The target, a polymerase beta nucleotidyltransferase domain-containing protein from the TACK group (possibly a single domain of it): MLWEHEYRYFRATEAEKQKILEGLRRALEAESKVLLAVVFGSFVELESFRDVDVAVYTLDTSLDYIAKLGARLELALAIPVDVVPLTELDPYFRLAVLTRGKVVLEKTPGLYETLLSQTHDEIQLIELEKTRSAGRQKHEQ

The starting design, a 65-residue minibinder: MKSARELYRIYKNFIKELLEAEENGDKEAFKEILEEFKEFLEFLDKQFPGGREAFLRAYLRGFRR

The two are predicted to dock like this:
């Protein structure tokens, strides 16, 4: 395999992180298909990081768009950026991103809260189905 | 063997290089990068029989936390 890419560790003060977040917000403002963006992962949680993880609510969740978006953000920031579409994430992971991440852009008022509520509802339905299946299994033993 | 997350980063980097070559007007670089990108895409087709949707799902599964 001839294709290689290695990320280096970055360390940033809070002031430097704020500059990165502002640059990210500006680049995302220009993306007409992006309505909500949440930064998550080591950039938010740790002093050192290898990339910026960005979860987006977008009108186009195709691999091609997600990769192009990541490339454009990376060019704008000069920092590796990995993009994930919020609606395509596992609901437990989406909940973690929404509650632990930092919202950096919300173009549609109320979209964050709506998506959070929908994620809670999805999880509740999954948990109810698990309870129903477990009760059915116990009854048949 | 490279993870789907590593493969996404390679995919993204090809797009980044193509965008830079286009911005610079470097037609020779663009052509060379595009040829290598086509080889990479053929590799991905072999790794993910369900196509780009299958690759996308594998990529997203790598974020289980």
């Amino acid at each position: 395999m001839l294709w290689e890419h290695e990320y280096r560790y970055f360390r940033a003060t809070e002031a430097e992180k704020q500059k990165i977040l502002e640059g990210l917000r500006r680049a995302l403002e220009a993306e007409s298909k992006v309505l909500l963006a949440v930064v998550f992962g080591s950039f938010v949680e740790l002093e050192s990081f290898r990339d910026v993880d960005v979860a987006v609510y977008t009108l186009d969740t195709s691999l091609d768009y997600i990769a192009k978006l990541g490339a454009r953000l990376e060019l704008a920031l000069a920092i590796p950026v990995d993009v994930v579409p919020l609606t395509e994430l596992d609901p437990y992971f989406r909940l973690a991103v929404l509650t632990r991440g930092k919202v950096v852009l919300e173009k549609t008022p109320g979209l964050y809260e709506t998506l959070l509520s929908q994620t809670h509802d999805e999880i509740q339905l999954i948990e109810l189905e698990k309870t129903r299946s477990a009760g059915r299994q116990k009854h048949e033993q | 063997m490279k993870s789907a997350r590593e493969l996404y980063r390679i995919y993204k980097n090809f797009i980044k290089e193509l965008l830079e070559a286009e911005e610079n007007g470097d037609k020779e670089a663009f052509k060379e990068i595009l040829e290598e990108f086509k080889e990479f895409l053929e590799f991905l087709d072999k790794q993910f029989p369900g196509g780009r949707e299958a690759f996308l799902r594998a990529y997203l599964r790598g974020f289980r936390r």

The site on the target combined a helical face, running from L63 to L75, with a neighboring strand, V81 to P85. It offered acidic groups at D51, D53, E74 and D82, a hydrophobic patch formed by F40, V84 and F93, and an N-terminal loop bearing W3. The binder engaged it mainly through helices 1 and 3. All structures and outcomes were computed rather than measured, with each predicted complex assessed at its interface. Each mutant was built on and compared with the reference, meaning the best design so far.

The swaps K12F and F14L, made together in helix 1, ranked far lower than the starting design. Binder K12 had formed salt bridges with target E74 and D82 and a hydrogen bond to the V81 backbone, while binder F14 lay against target W3. The mutant could not be placed reliably. Phenylalanine cannot replace those polar interactions, a plausible cause, although neither swap was tested alone.

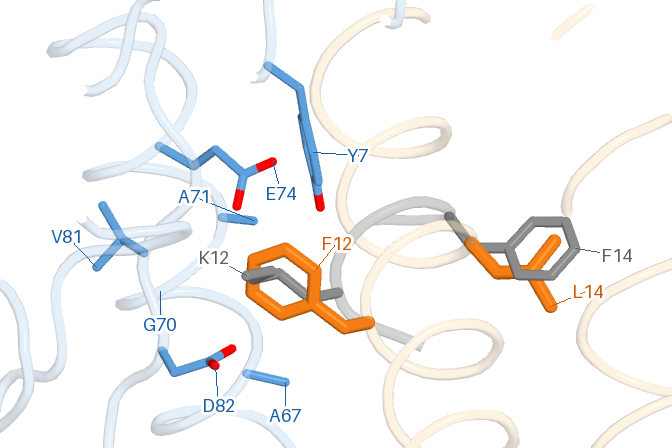
K12F and F14L, with old side chains in gray, new ones in orange, and target residues, including E74, V81 and D82, in blue. The close-ups each come from a single predicted structure, whose polar contacts are dashed; some don't hold up in repeat predictions, and the text doesn't count them.

R64Q, in helix 3, left the ranking about unchanged and was not kept. The arginine had only grazed target F93, whereas glutamine rested against L89, D90 and F93 and hydrogen-bonded to the D90 backbone. Losses elsewhere, including the salt bridge from binder K2 to target E4, may have offset these contacts.

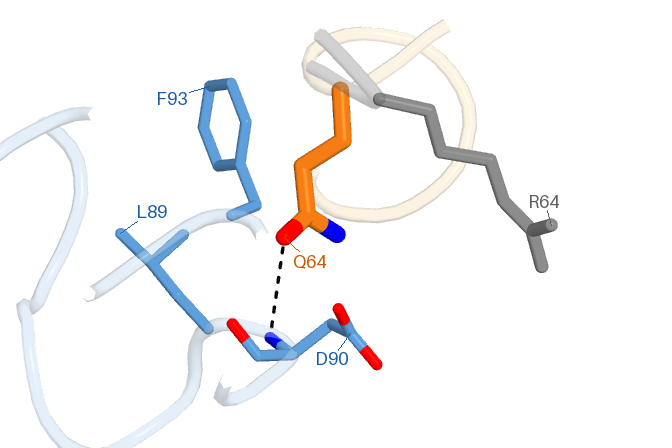
R64Q beside target L89, D90 and F93.

With D45E, in helix 2, predicted affinity was much the same, and the reference stood. Neither acidic side chain made lasting contact with the target, so the extra methylene presumably had little to act on.

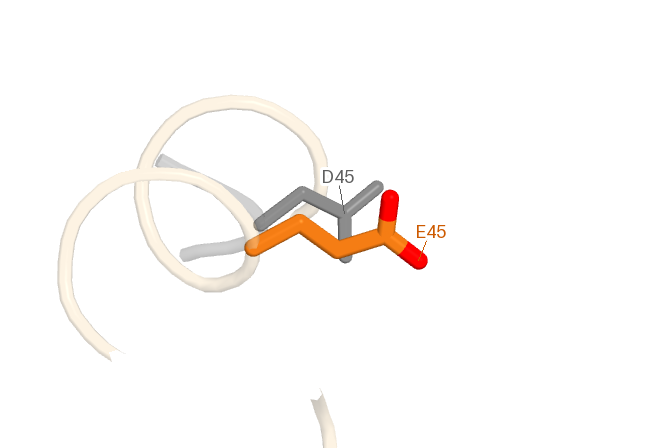
D45E, with no target residue near enough to be drawn.

E36Q and E39D, also in helix 2, were jointly neutral in the calculation and were set aside. Contact with target W3 became marginal at binder position 36, and the new D39 only brushed the same ring. The packing of binder E36 therefore seemed dispensable.

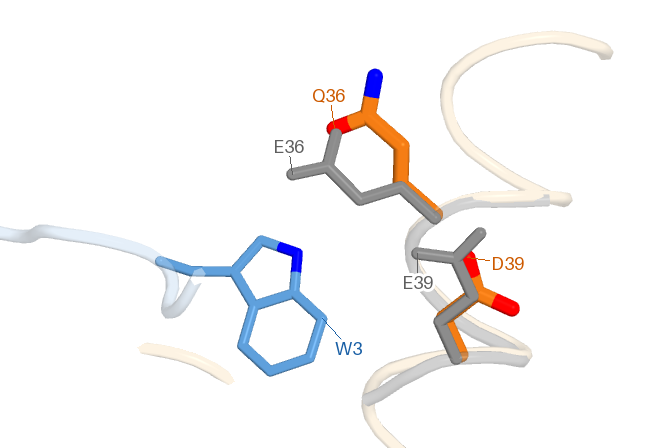
E36Q and E39D near target W3.

Y8E, in helix 1, produced a large predicted loss. The tyrosine had lain against target I66, A67 and D82 and hydrogen-bonded to the backbone of I66 and V83. With glutamate, no dependable binding arrangement emerged. The swap probably both removed useful ring packing and brought a negative charge close to target D82.

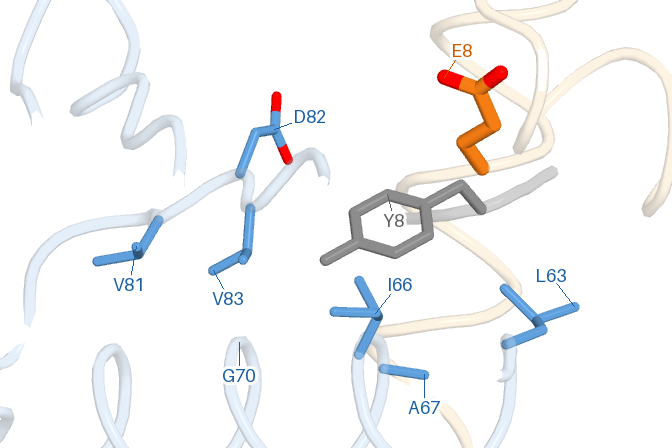
Y8E among target I66, A67, D82 and V83.

E39D alone ranked level with the reference and was not retained. Neither residue at this helix 2 position held a consistent contact with the target, in keeping with a peripheral role.

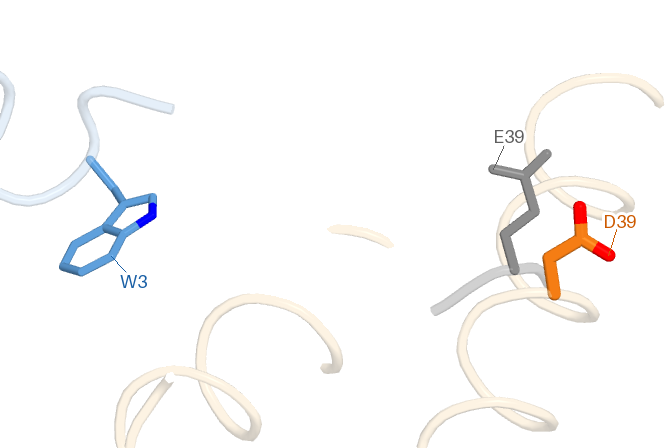
E39D and target W3.

The calculation was indifferent to F63Y, in helix 3, so phenylalanine stayed. Either ring sat against target F40, V84 and F93, and the added hydroxyl found no hydrogen-bond partner on the target.

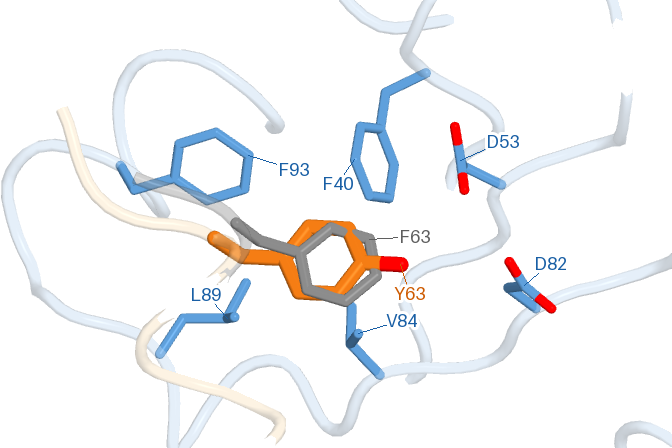
F63Y facing target F40, V84 and F93.

L19I, in helix 1, gave neither a predicted gain nor a loss and was not adopted. Both isomers contacted target L75, which suggested that this hydrophobic contact tolerated either branching pattern.

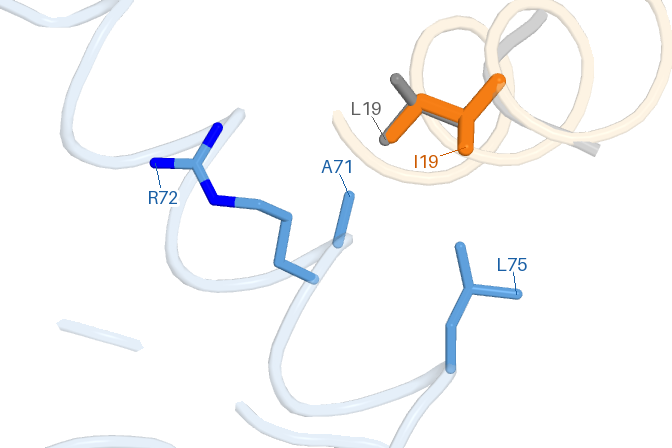
L19I alongside target A71, R72 and L75.

F63V outperformed the reference in silico and replaced it. The smaller valine still reached target F40, V84 and F93. Elsewhere, binder R64 gained a salt bridge to target D90, binder Y8 exchanged its contacts with target I66 for packing against L63, and binder K2 lost its salt bridge to target E4. A compact side chain may have let helix 3 settle more comfortably on the hydrophobic patch.

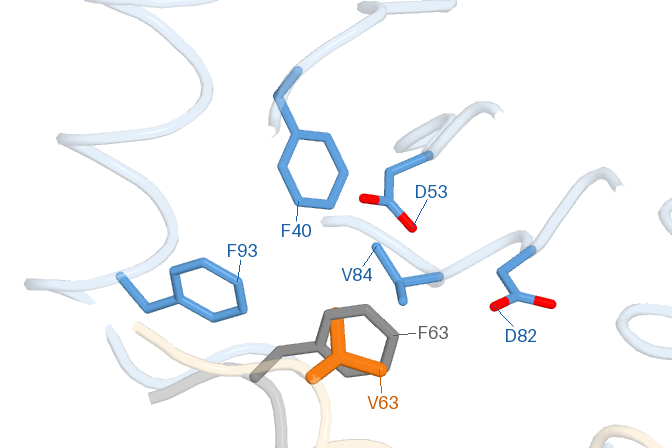
F63V facing target F40, V84 and F93.

K16W, made in helix 1 of the new reference, was strongly disfavored by the calculation. Tryptophan lay across target A71, E74 and L75 but lacked the lysine's salt bridge to E74. Binder L19 and E20 also lost contact with target L75, suggesting that the bulky indole disturbed the fit between the two helices.

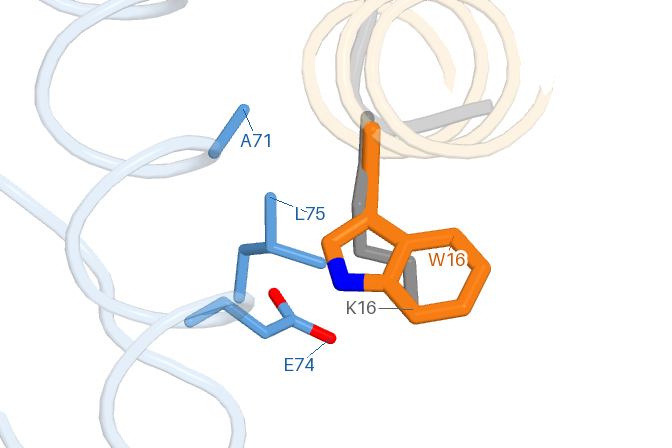
K16W against target A71, E74 and L75.

The mutant combining R9Y in helix 1 with F55D in helix 3 ranked far lower. Binder R9 had formed salt bridges with target D51 and D82, which tyrosine scarcely reached, and aspartate abandoned the contact between binder F55 and target L63. Salt bridges from binder R5 to target D51 and D53, and from binder K12 to target D82, also vanished. Lost charge pairing and lost hydrophobic packing could both have contributed.

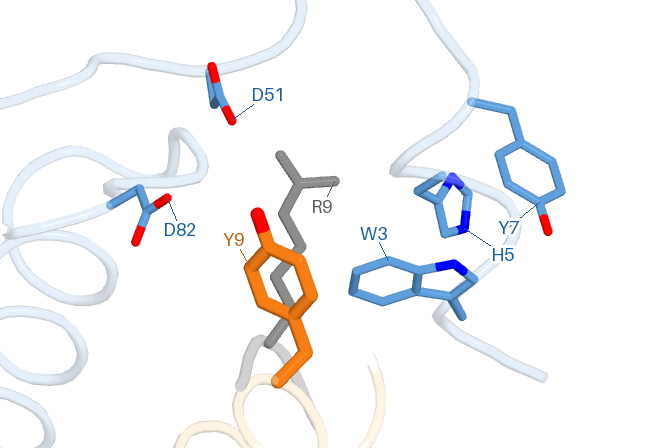
R9Y near target Y7, D51 and D82.

Pairing Y8F with R64Q brought a predicted gain, and this mutant, still carrying F63V, became the reference. Binder F8 kept the tyrosine's contacts with target L63 and A67 and added I66, as might suit a less polar ring on a nonpolar surface. Binder Q64 traded the salt bridge to target D90 for a hydrogen bond to its backbone and rested against L89 and F93. R64Q had been neutral alone, but that was before F63V, so neither swap could be credited separately.

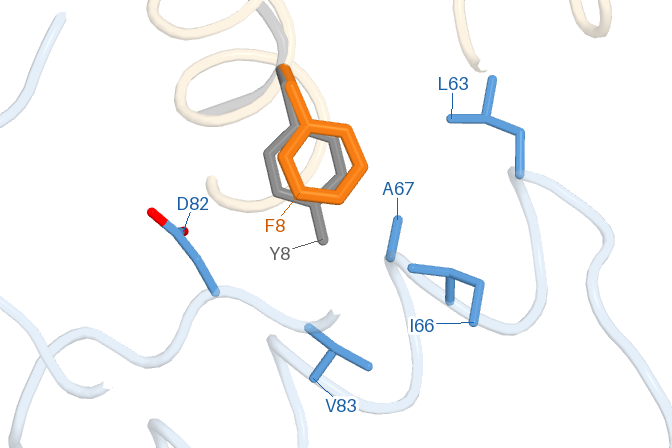
Y8F among target L63, I66, A67, D82 and V83.

I15V, in helix 1, performed on a par with this reference in silico and was not carried forward. The shorter valine gave up target A67 but held K68 and A71, which apparently sufficed.

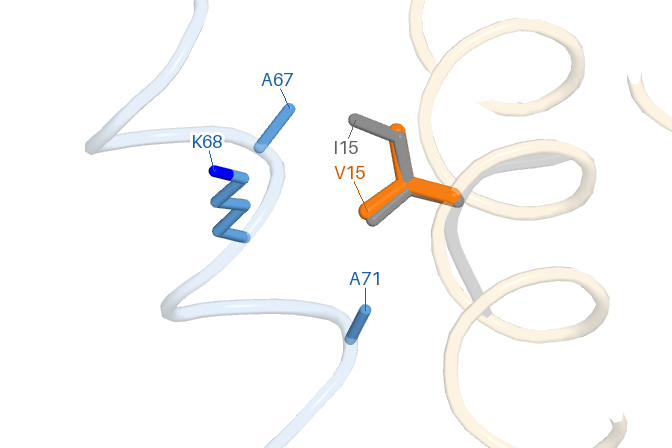
I15V beside target A67, K68 and A71.

Predicted affinity hardly moved with K16L, and lysine was retained. Leucine stayed against target E74 and L75 without forming a salt bridge. The charge at binder position 16 thus appeared unnecessary, making bulk or shape the likelier explanation for the earlier tryptophan result.

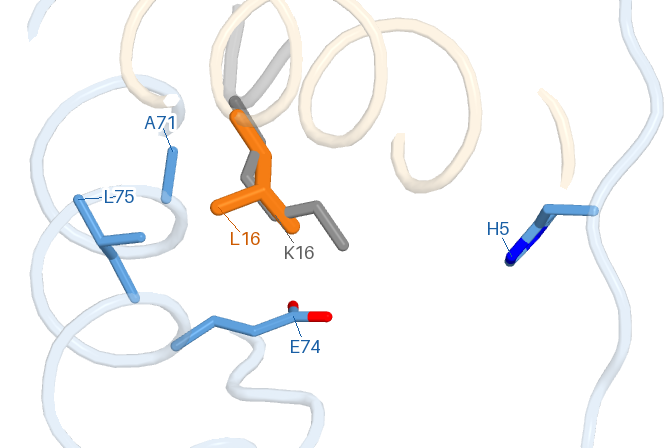
K16L against target A71, E74 and L75.

I10L, in helix 1, made no real difference to the ranking, and the reference was unchanged. Leucine packed against target W3, which isoleucine had only skimmed, so fuller contact with that ring seemed to offer little.

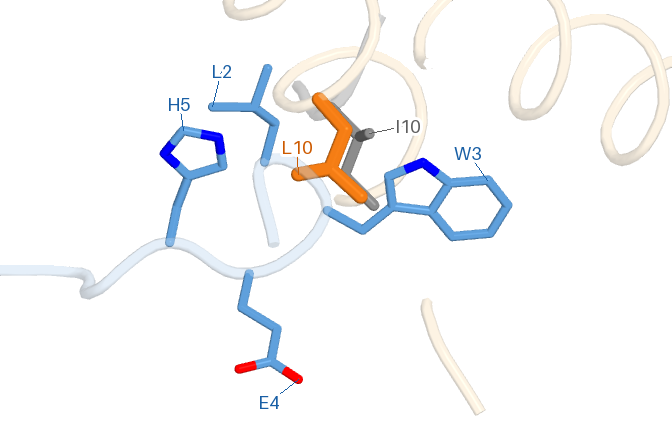
I10L near target L2, W3, E4 and H5.

F55E underperformed in silico by a wide margin and was discarded. Glutamate did not maintain the phenylalanine's contact with target L63, and binder R52 also lost touch with that leucine. New polar contacts from binder R57 to target T61 and E88 evidently did not compensate. The result suggested that target L63 favored a nonpolar partner, and that F55D could have explained much of the earlier loss seen alongside R9Y.

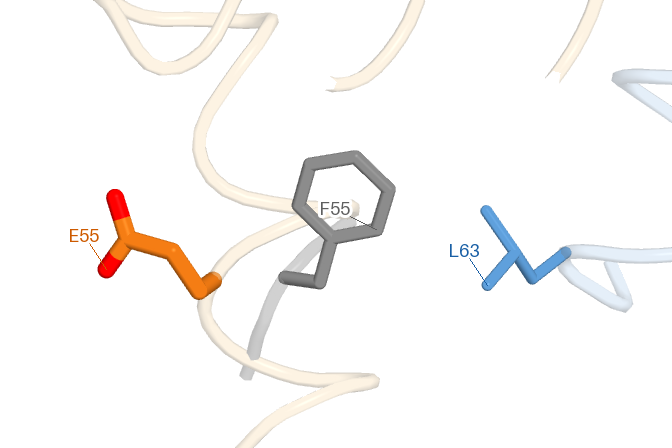
F55E beside target L63.

The best design overall carried Y8F, F63V and R64Q, had a confidently predicted interface, and ranked far higher than the start: MKSARELFRIYKNFIKELLEAEENGDKEAFKEILEEFKEFLEFLDKQFPGGREAFLRAYLRGVQR

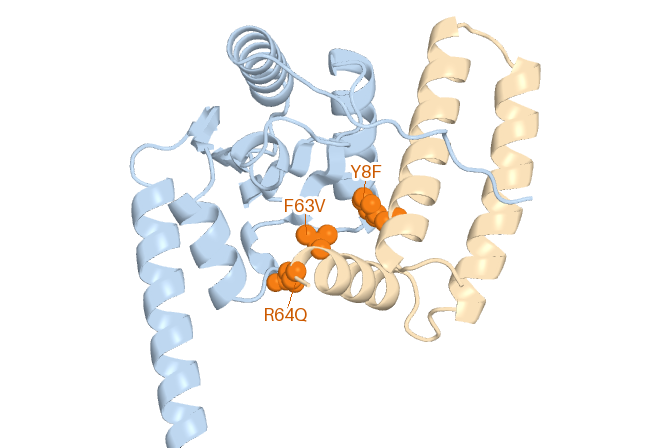
The final complex, with the target in pale blue, the binder in pale orange, and the side chains changed by Y8F, F63V and R64Q as orange spheres.

For this target, the predictions favored a binder that covered the nonpolar surfaces and met the acidic cluster with positive charge. On helix 1, this meant an aromatic ring at position 8 against target L63, I66 and A67, and basic residues at 5, 9 and 12 facing target D51, D53, E74 and D82, although the case for those charges rested on contacts and double mutants. Moderately sized side chains with aliphatic portions served at binder positions 15, 16 and 19. On helix 3, the favored arrangement had phenylalanine at 55 against target L63, valine rather than an aromatic ring at 63, and, together with binder F8, glutamine at 64 reaching the target D90 backbone. Binder Y59 and L60 contacted the target strand but were never varied. Swaps in helix 2 or added packing against target W3 changed little. The calculation disfavored acidic residues at binder positions 8 and 55, tryptophan at 16, and the double mutants that put aromatic rings in place of binder R9 or K12.